# Lecture Notes: How an Antibody Reads a BON Domain

The target is a BON domain-containing protein from a Chloroflexota bacterium, possibly one domain of a longer chain: MAAEQNRNYSVIYEIKIQGHLDTRWYEWFYGMTITHEQDGSTTLFGPLPDQVVLHSVLDRIRDMNLSLISVNQIVSDGQINHDEDK

The binder is an antibody Fv, a heavy variable domain (VH) paired with a light one (VL), and it starts as: VH: QVQLVQSGAEVKETGESLNISCKVSGNSFTNGYVSWVRQMPGNGLEWMGRIDPRDSNANYRPSFQGHVTISADKSTSTAYLQWRSLKASDTAMYYCARQRIMRVTDTFYIRTLGIWGQGTMVTVSS VL: EIVMTQSPLTLPVTPGAPASISCRSSQSLLLYDGYNRLDWYLQKPGQSPQLLIYLASYRASGVPDRFSGSGSGTDFTLKISRVEAEDVGVYYCMQSLYGHDFGQGTRLEIK

Structure prediction before any mutation:
């Protein structure tokens, strides 16, 4: 639909969990970028289209018995889309 | 426009303390990590560690763990690199660097060290 | 810690000629999402480093298309199709899979 193409930005989230996320579950996180941090935590980063999808991600974290550290919305500055592939 | 402005050059003696700063302007201070990078005279770049300004969680390269402290002050949008006791080997240029968000696809975004401060020269004499 | 090894360490180039810089990592930088966590930086004389390439092959904003990155896993290459005087400086590869580690740098010189 045009809505996902017409947003200036999708809302960007950063979600931190304790421990490593098993690779079997990566596809369950809507294409979010997954980073395993040096302190043993995992960061999920990326746009989510709406609150329903956000809560689905959080529900999956809970259902996998993973310890949630934080959920933060990243305020986009509008210039991010202009830096891709030039 | 996001900018990182670092504190001025320092001339110190071994054993002295030092705190250098990196002020972030142009976007929300909590939107990404701030890293510190060392460049010793005539040498390459060396990542020292980073801080998440949201929760003040710092991660360090093991060789710097315990030798420096990385901190952040949300009220001033400033990150810091601190030494309690300088060594002559701490003589170097120090850069702060900030994550820039890059859109790869509609659903895949990555954060890179894309925004750099001007550097702070630190000279430590024995 | 991931060891990043660049070659050559010094690269004299005639203006207009191509240049190629190799970077090798001690372990694979390819993650499950299919992207290599390898970035390239240029530090021009007297300046801060600047990002050139991210995810092995994506050019950062404002970087001329004469710069290209390629490779996967442990072996990566930065190419400059026609070197210009403004390209002088030190080129670094950097892994971003676990913290960051830079290569030792390749100093590009005009001869």
């Amino acid at each position: 639909m045009a809505a996902e193409q017409n947003r200036n930005y999708s809302v960007i989230y950063e979600i931190k969990i304790q421990g490593h996320l098993d690779t079997r579950w990566y596809e369950w996180f809507y294409g979010m970028t997954i980073t395993h941090e040096q302190d043993g935590s995992t960061t999920l980063f990326g746009p989510l289209p709406d609150q329903v999808v956000l809560h689905s991600v959080l529900d999956r974290i809970r259902d996998m018995n993973l310890s949630l550290i934080s959920v933060n919305q990243i305020v986009s500055d509008g210039q991010i889309n202009h830096d891709e592939d030039k | 426009q996001v900018q990182l402005v670092q504190s001025g050059a320092e001339v110190k003696e071994t054993g002295e303390s030092l705190n250098i700063s990196c002020k972030v302007s142009g976007n929300s201070f909590t939107n990404g990590y701030v890293s510190w990078v060392r460049q010793m005279p005539g040498n390459g770049l060396e990542w020292m560690g980073r801080i998440d300004p949201r929760d003040s969680n710092a991660n360090y390269r093991p060789s710097f763990q315990g030798h420096v402290t990385i901190s952040a002050d949300k009220s001033t949008s400033t990150a810091y690199l601190q030494w309690r006791s300088l060594k002559a080997s701490d003589t170097a240029m120090y850069y702060c660097a900030r994550q820039r968000i890059m859109r790869v696809t509609d659903t895949f975004y990555i954060r890179t060290l894309g925004i750099w401060g001007q550097g702070t020269m630190v000279t430590v004499s024995s | 810690e991931i060891v990043m090894t660049q070659s050559p360490l010094t690269l004299p180039v005639t203006p207009g000629a191509p240049a190629s810089i190799s970077c090798r990592s001690s372990q694979s930088l390819l993650l499950y999402d299919g992207y290599n966590r390898l970035d390239w930086y240029l530090q021009k004389p007297g300046q801060s480093p600047q990002l050139l390439i991210y995810l092995a092959s994506y050019r950062a904003s404002g970087v001329p298309d004469r710069f290209s990155g390629s490779g996967s896993g442990t072996d990566f290459t930065l190419k400059i199709s026609r070197v210009e005087a403004e390209d002088v400086g030190v080129y670094y590869c950097m892994q971003s899979l676990y913290g960051h580690d830079f290569g030792q740098g390749t100093r590009l010189e005009i001869k």

Residues are numbered sequentially along each chain shown, not by an antibody numbering scheme. Every structure and every binding effect in these notes is computed; none has been measured.

## The site

The antibody sits on a face of the target built from strands and the loops beside them. Three features matter. There is a nonpolar patch, with I12, F45, P47 and I80. There are acids, chiefly E14, E37, D39 and D77, with the basic K16 among them. And there are exposed backbone groups that can hydrogen-bond.

In the starting model, VH does most of the work. From CDR2, R50 pairs with target E37, and D52 pairs with target K16 while lying uncomfortably close to the like-charged E14. From CDR3, I101 and Y109 cover nonpolar residues, and R111 forms a salt bridge with E14 while packing against F45. VL contributes less, mainly through Y32 in CDR1, which rests on target T23 and Y26.

Each design below is compared with the parent sequence, meaning the best design up to that point.

## The VH CDR3 loop

The first design carries the replacement D106Y in VH, and with it the antibody ends up a weaker binder, by prediction. In the parent sequence, D106 makes only a glancing contact with target P47. The tyrosine cannot be placed reliably in the model. The change removes a negative charge and adds a large aromatic ring, and the contacts do not say which matters. The parent sequence stays as it was.

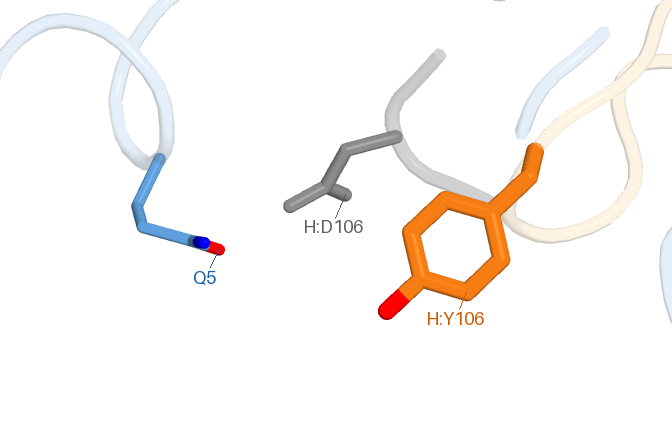
VH D106Y, modelled onto the earlier design's pose, with the old side chain in gray, the new one in orange and target residue Q5 in blue. The close-ups each come from a single predicted structure, whose polar contacts are dashed; the discussion ignores those that don't recur across predictions.

The next replacement is R111S in VH, and the predicted verdict on binding is that it worsens greatly. R111 sits near the end of CDR3, where it pairs with target E14 and lies against F45. The serine has no dependable position in the model. It is short and uncharged, so a likely reason for the loss is that it cannot replace the ionic partnership with E14. The parent sequence is kept.

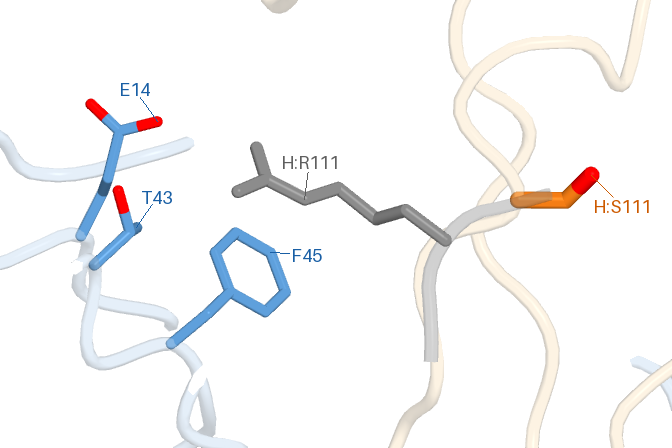
VH R111S, shown with target residues E14, T43 and F45.

I101F in VH is built from the same parent sequence, and toward the target it is predicted to be the weaker binder. I101 packs against target F45 and I80, part of the nonpolar patch. Phenylalanine is nonpolar too, but larger and flat, and the model gives it no trustworthy placement. Perhaps the space that suits isoleucine does not suit the bulkier ring. The parent sequence does not change.

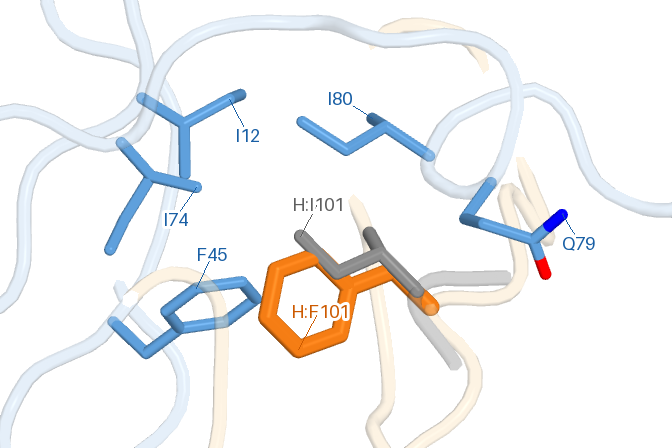
VH I101F, shown with target residues I12, F45, I74, Q79 and I80.

With T107W in VH, the antibody is expected to associate with the target about as readily as the parent sequence does. T107 only grazes target Y30, G31 and P47. The tryptophan packs on target A3, and elsewhere in the loop M102 gains packing on D83 while R103 gains packing and a hydrogen bond at H82. These additions bring no predicted benefit, a reminder that more contacts need not mean stronger binding. The replacement is not carried forward.

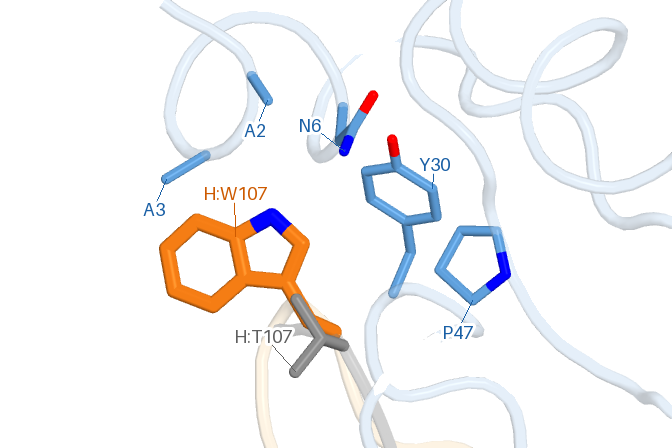
VH T107W, shown with target residues A2, A3, N6, Y30 and P47.

## The VL framework, VH CDR1 and VL CDR3

Y54F in VL is predicted to bind the target about as well as the parent sequence. Y54 is a framework residue at the margin of the site, lightly touching target D83. Phenylalanine keeps the ring, drops the hydroxyl, and makes no lasting contact. The likely reading is that this hydroxyl contributes little. The parent sequence again stays.

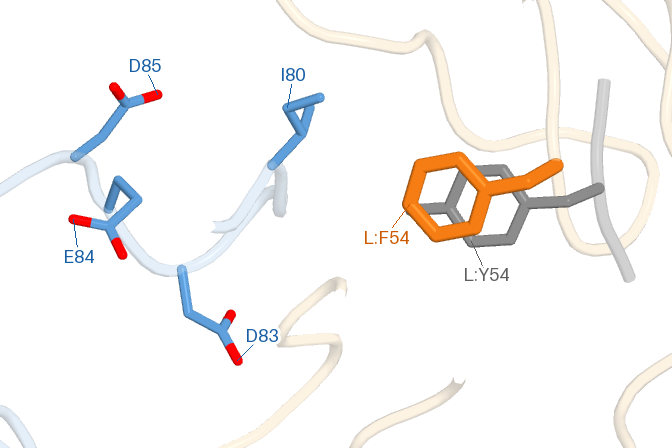
VL Y54F, shown with target residues I80, D83, E84 and D85.

The next design combines S28N in VH CDR1 + G99S in VL CDR3, and the prediction is that the pair strengthens binding to the target. S28 has no consistent contact in the parent sequence; N28 hydrogen-bonds to target D77 through its own backbone, not its side chain. In VL, residue 99 brushes target Q38 both before and after. VH Y60 also gains a backbone hydrogen bond to Q38. The new bonds may help, but with two replacements made together, neither can be given the credit. Both are carried forward, and this design becomes the parent sequence.

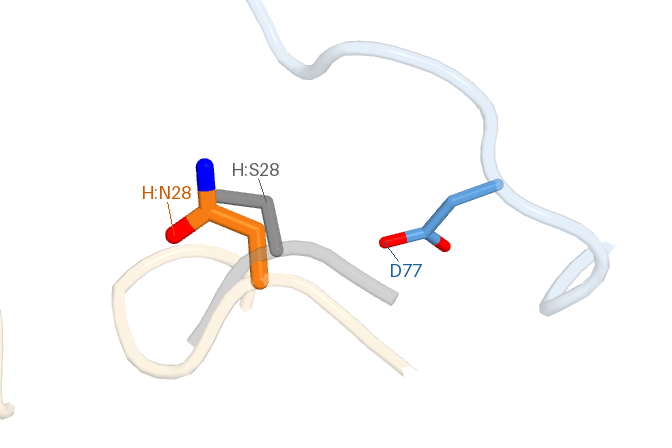
The S28N replacement in VH, shown with target residue D77.

## VH CDR3, positions 111 and 106

Put R111Q into VH and the antibody ends up a far weaker binder, as the model sees it. Glutamine still packs on target F45, but the salt bridge from R111 to E14 is gone. VH R54 now pairs with E14, while N28 loses its backbone bond to D77 and Y33 loses both its hydrogen bond and its packing at E37. Keeping the F45 contact is evidently not enough, which suggests that a positive charge at 111 itself is important. The parent sequence remains.

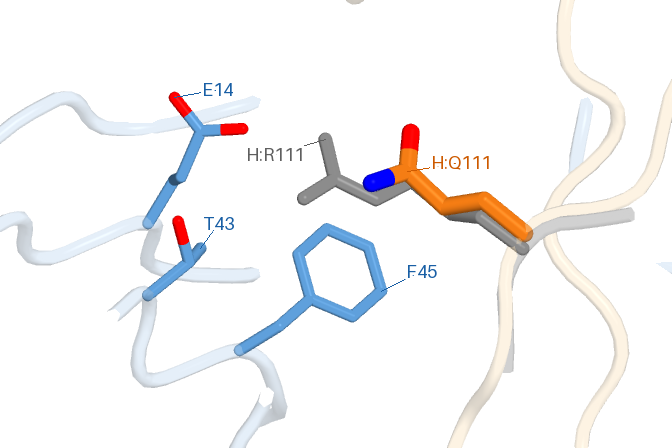
VH R111Q, shown with target residues E14, T43 and F45.

For R111H in VH, the predicted verdict is again much worse binding. The arginine's salt bridge with target E14 and its packing on F45 give way to a histidine whose placement is uncertain. Histidine is shorter than arginine and mostly uncharged near neutral pH, so it is probably a poor stand-in for a side chain that is always positive. It is set aside.

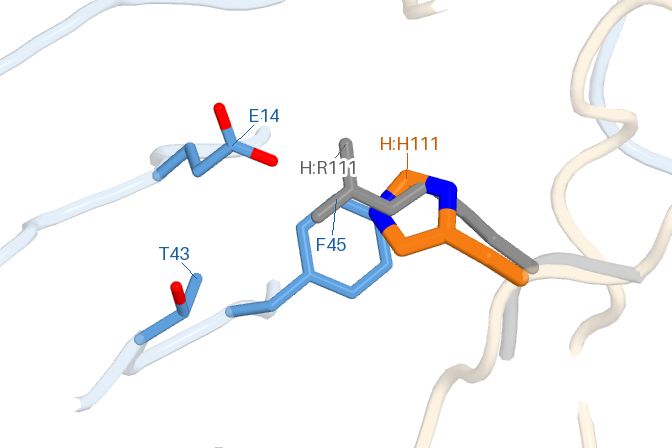
VH R111H, shown with target residues E14, T43 and F45.

D106G in VH is built from the parent sequence, and toward the target it is the weaker binder by prediction. Glycine has no side chain to replace D106's slight touch on target P47. Nearby, R100 gains a salt bridge with D83 and T107 packs on P47, while Y33 no longer packs on E37. Tyrosine and glycine differ greatly in size, yet both remove the acid at 106 and both are predicted to cost binding. That hints that the acid is useful, though its faint target contact does not show how. The parent sequence is unchanged.

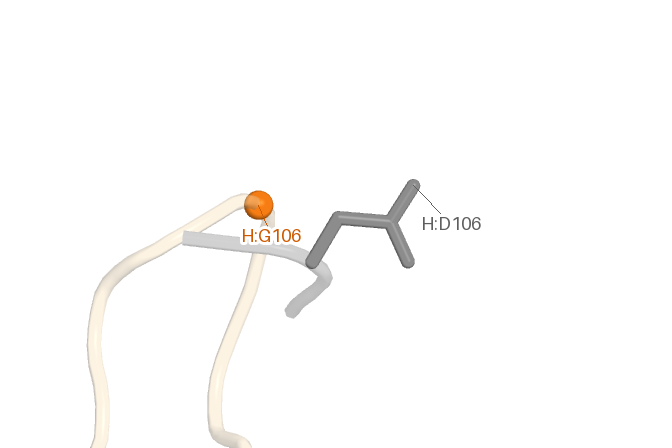
VH D106G, where no target residue is close enough to be drawn.

## VL CDR3 and CDR1, with VH R111

With Y98P in VL CDR3, the antibody is expected to associate with the target more readily than the parent sequence does. Y98 merely brushes target H36, whereas P98 packs on T35 and Q38. VH D55 also gains a salt bridge with K16. In exchange, VH Y33 loses its hydrogen bond to K16 and its packing on E37, and Y60 loses its backbone bond to Q38. A plausible reason for the gain is that the compact, nonpolar proline fits closer to the target than the larger tyrosine. Y98P is carried forward into a new parent sequence.

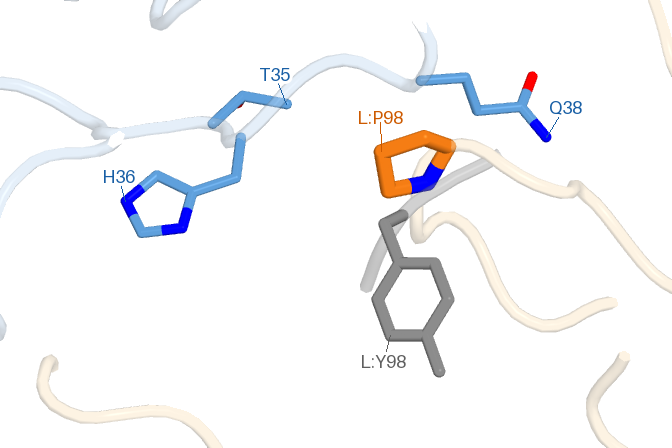
VL Y98P, shown with target residues T35, H36 and Q38.

R111P in VH is predicted to bind the target far worse. R111 still pairs with target E14 and packs on F45 in this parent sequence, and the proline cannot be positioned with any assurance. Proline is small and uncharged, so it offers E14 no ionic partner, which probably accounts for much of the loss. The replacement is dropped.

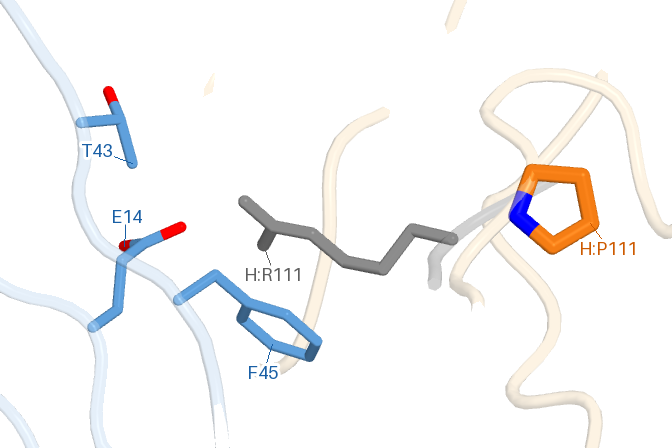
VH R111P, modelled onto the earlier design's pose, shown with target residues E14, T43 and F45.

R37L in VL CDR1 comes next, and the prediction is that it greatly weakens binding to the target. R37 has only a light contact with target T33, and the leucine has none that lasts. VH Y33 gains a hydrogen bond to E14, while VL P98 loses its packing on Q38. A positive charge has been removed, but these modest contact changes do not explain so large an effect. The parent sequence stands.

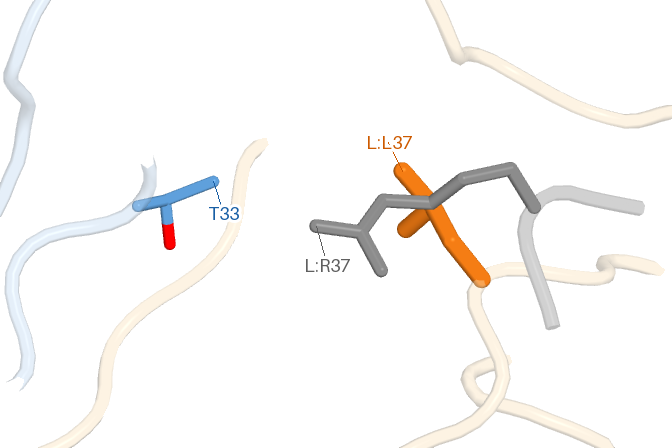
VL R37L, shown with target residue T33.

## The VH CDR3 loop, from tip to base

Place T107V in VH and the antibody ends up a far weaker binder, according to the model. T107 only skims target G31 and P47, and the valine's position is unreliable. Valine is close to threonine in size but lacks the hydroxyl. Tryptophan lacks it as well and was predicted to be tolerated here, albeit in an earlier parent sequence, so the missing hydroxyl alone is not a safe explanation. The contacts leave this result open, and the parent sequence is kept.

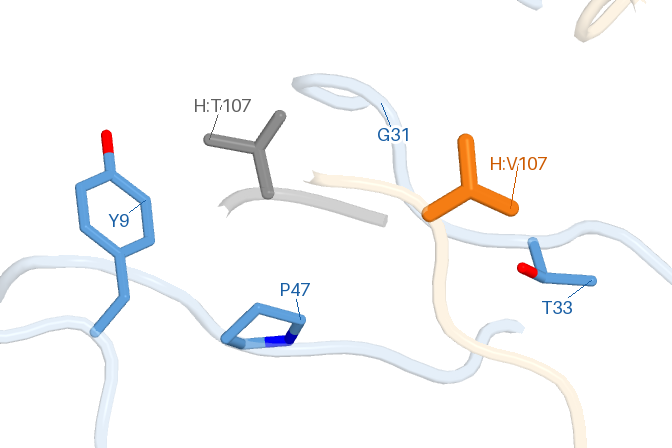
VH T107V, modelled onto the earlier design's pose, shown with target residues Y9, G31, T33 and P47.

For M102K in VH, the predicted verdict is binding much worsened. M102 lightly touches target N81, and the model cannot settle where the lysine goes. The replacement exchanges a nonpolar side chain for a charged one, a large change in character, but so slight an original contact does not account for the size of the loss. Methionine stays.

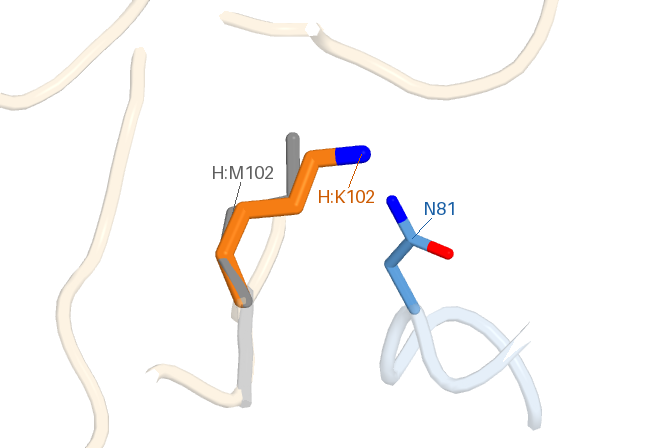
VH M102K, modelled onto the earlier design's pose, shown with target residue N81.

R100L + R103L, both in VH, are built together from the parent sequence, and toward the target the result is by far the weaker binder in prediction. R100 grazes target Q79, and R103 grazes I80, N81 and H82; neither leucine holds a consistent contact. VH Y109 also stops packing on I80, and VL P98 on Q38. Removing two positive charges next to a target region that includes acids may be costly, but this design cannot say which arginine matters more. Neither replacement is kept.

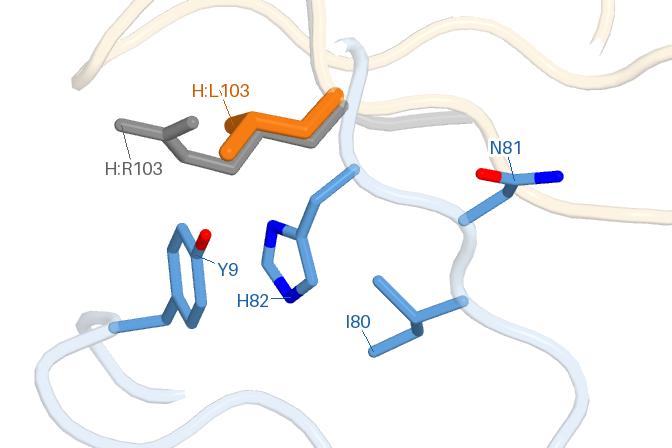
The R103L replacement in VH, shown with target residues Y9, I80, N81 and H82.

With R111K in VH + S99G in VL, the antibody is expected to associate with the target about as readily as the parent sequence does. K111 keeps both the salt bridge with target E14 and the packing on F45. G99, like S99, just touches Q38. VH Y33 regains its hydrogen bond to K16 and its packing on E37, while D55 loses its salt bridge with K16. Lysine shares arginine's positive charge, which probably explains why it is tolerated where uncharged residues were not, although the paired change in VL leaves some doubt. The parent sequence is retained.

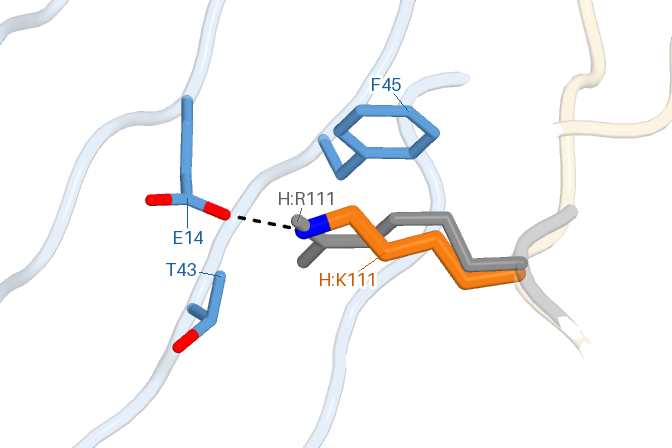
The R111K replacement in VH, shown with target residues E14, T43 and F45.

Y109V in VH is predicted to bind the target better than the parent sequence. Y109 packs on target I12, P47 and I80 and makes a backbone hydrogen bond to T33. V109 packs on I12, F45 and P47, without that bond. The whole pose shifts: VH Y33 now hydrogen-bonds to E14 and the N59 side chain to the backbone of Q38 and D39, while I101 leaves F45 and I80 and VL P98 leaves Q38. A small nonpolar side chain seems well suited to this nonpolar patch, though the shift may contribute as much as the valine's own contacts. Y109V is carried forward, giving a new parent sequence.

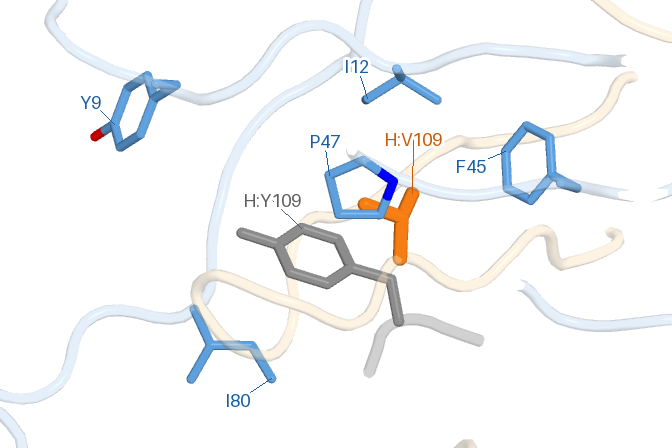
VH Y109V, shown with target residues Y9, I12, F45, P47 and I80.

R103L in VH is tried alone in this shifted pose, and the prediction is that it greatly weakens binding to the target. R103 is now well engaged: it packs on target Y9, I12 and Q79, its side chain hydrogen-bonds to the backbone of S10, and its backbone bonds with that of G78 and I80. The leucine keeps only a backbone-to-backbone bond, now with N81. The pose moves again, and VH M102 loses G78 and Q79 while VL Y58 loses I80. Leucine's side chain cannot hydrogen-bond, which likely explains part of the loss. The parent sequence is kept.

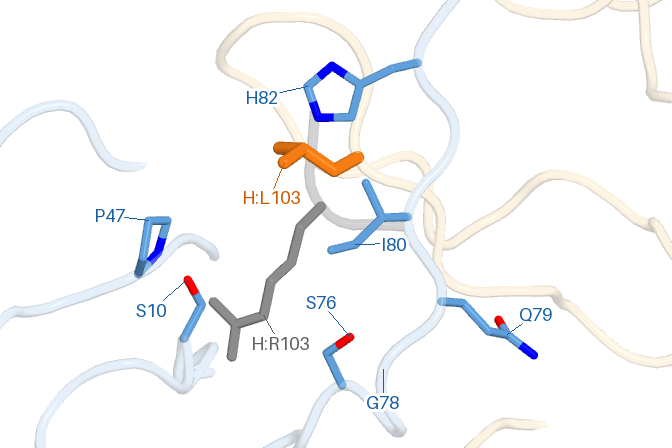
VH R103L, shown with target residues S10, P47, S76, G78, Q79, I80 and H82.

## The best design

The best design overall is the parent sequence that carries Y109V. It differs from the start by S28N + Y109V in VH and Y98P + G99S in VL, and it is predicted to bind far better than the starting antibody: VH: QVQLVQSGAEVKETGESLNISCKVSGNNFTNGYVSWVRQMPGNGLEWMGRIDPRDSNANYRPSFQGHVTISADKSTSTAYLQWRSLKASDTAMYYCARQRIMRVTDTFVIRTLGIWGQGTMVTVSS VL: EIVMTQSPLTLPVTPGAPASISCRSSQSLLLYDGYNRLDWYLQKPGQSPQLLIYLASYRASGVPDRFSGSGSGTDFTLKISRVEAEDVGVYYCMQSLPSHDFGQGTRLEIK

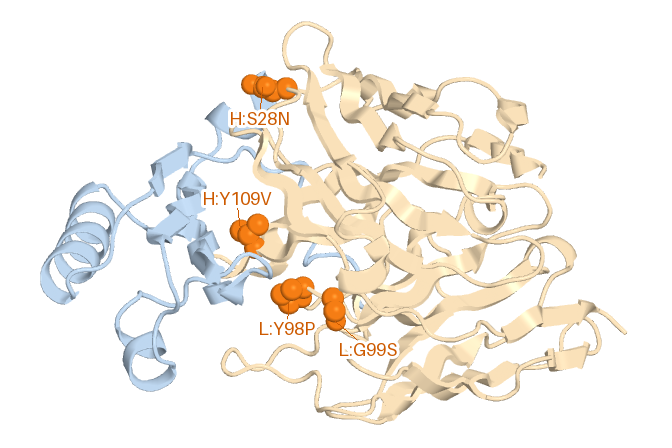
The whole final complex, with the target in pale blue, the binder in pale orange, and the side chains that differ from the start as orange spheres.

## What this target wants from a binder

The clearest lesson is at VH 111. The predictions favor a positive side chain that can pair with target E14 and also lie against F45. Arginine does this, and lysine appears to as well, though it was tried only alongside a VL change. Serine, glutamine, histidine and proline are all predicted to be much worse.

At VH 109, over I12, F45 and P47, the predictions favor a small nonpolar valine over tyrosine. At VH 101, isoleucine is favored over phenylalanine, though that comparison predates the shift in pose; in the final model I101 rests on I74 and S76 instead. At VH 103, arginine is favored over leucine, both alone and alongside R100L. Methionine at 102 and an acid at 106 are also worth keeping, although the contacts explain these preferences poorly. Position 107 tolerates tryptophan but not valine, for no clear reason.

In VL, the predictions favor compact proline at 98, beside target T35, and arginine at 37 despite its faint contact. The benefit of VH S28N + VL G99S belongs to the pair, and the backbone bond from N28 to D77 is not among the contacts of the final model.

VH CDR2 was never varied, so its value is inferred from the model alone: R50 pairs with E37, D52 and D55 with K16, and N57 and N59 hydrogen-bond around D39. Overall, the predictions favor matching the target's acids with positive charge, covering its nonpolar patch with side chains of modest size, and avoiding the loss of CDR3 arginines.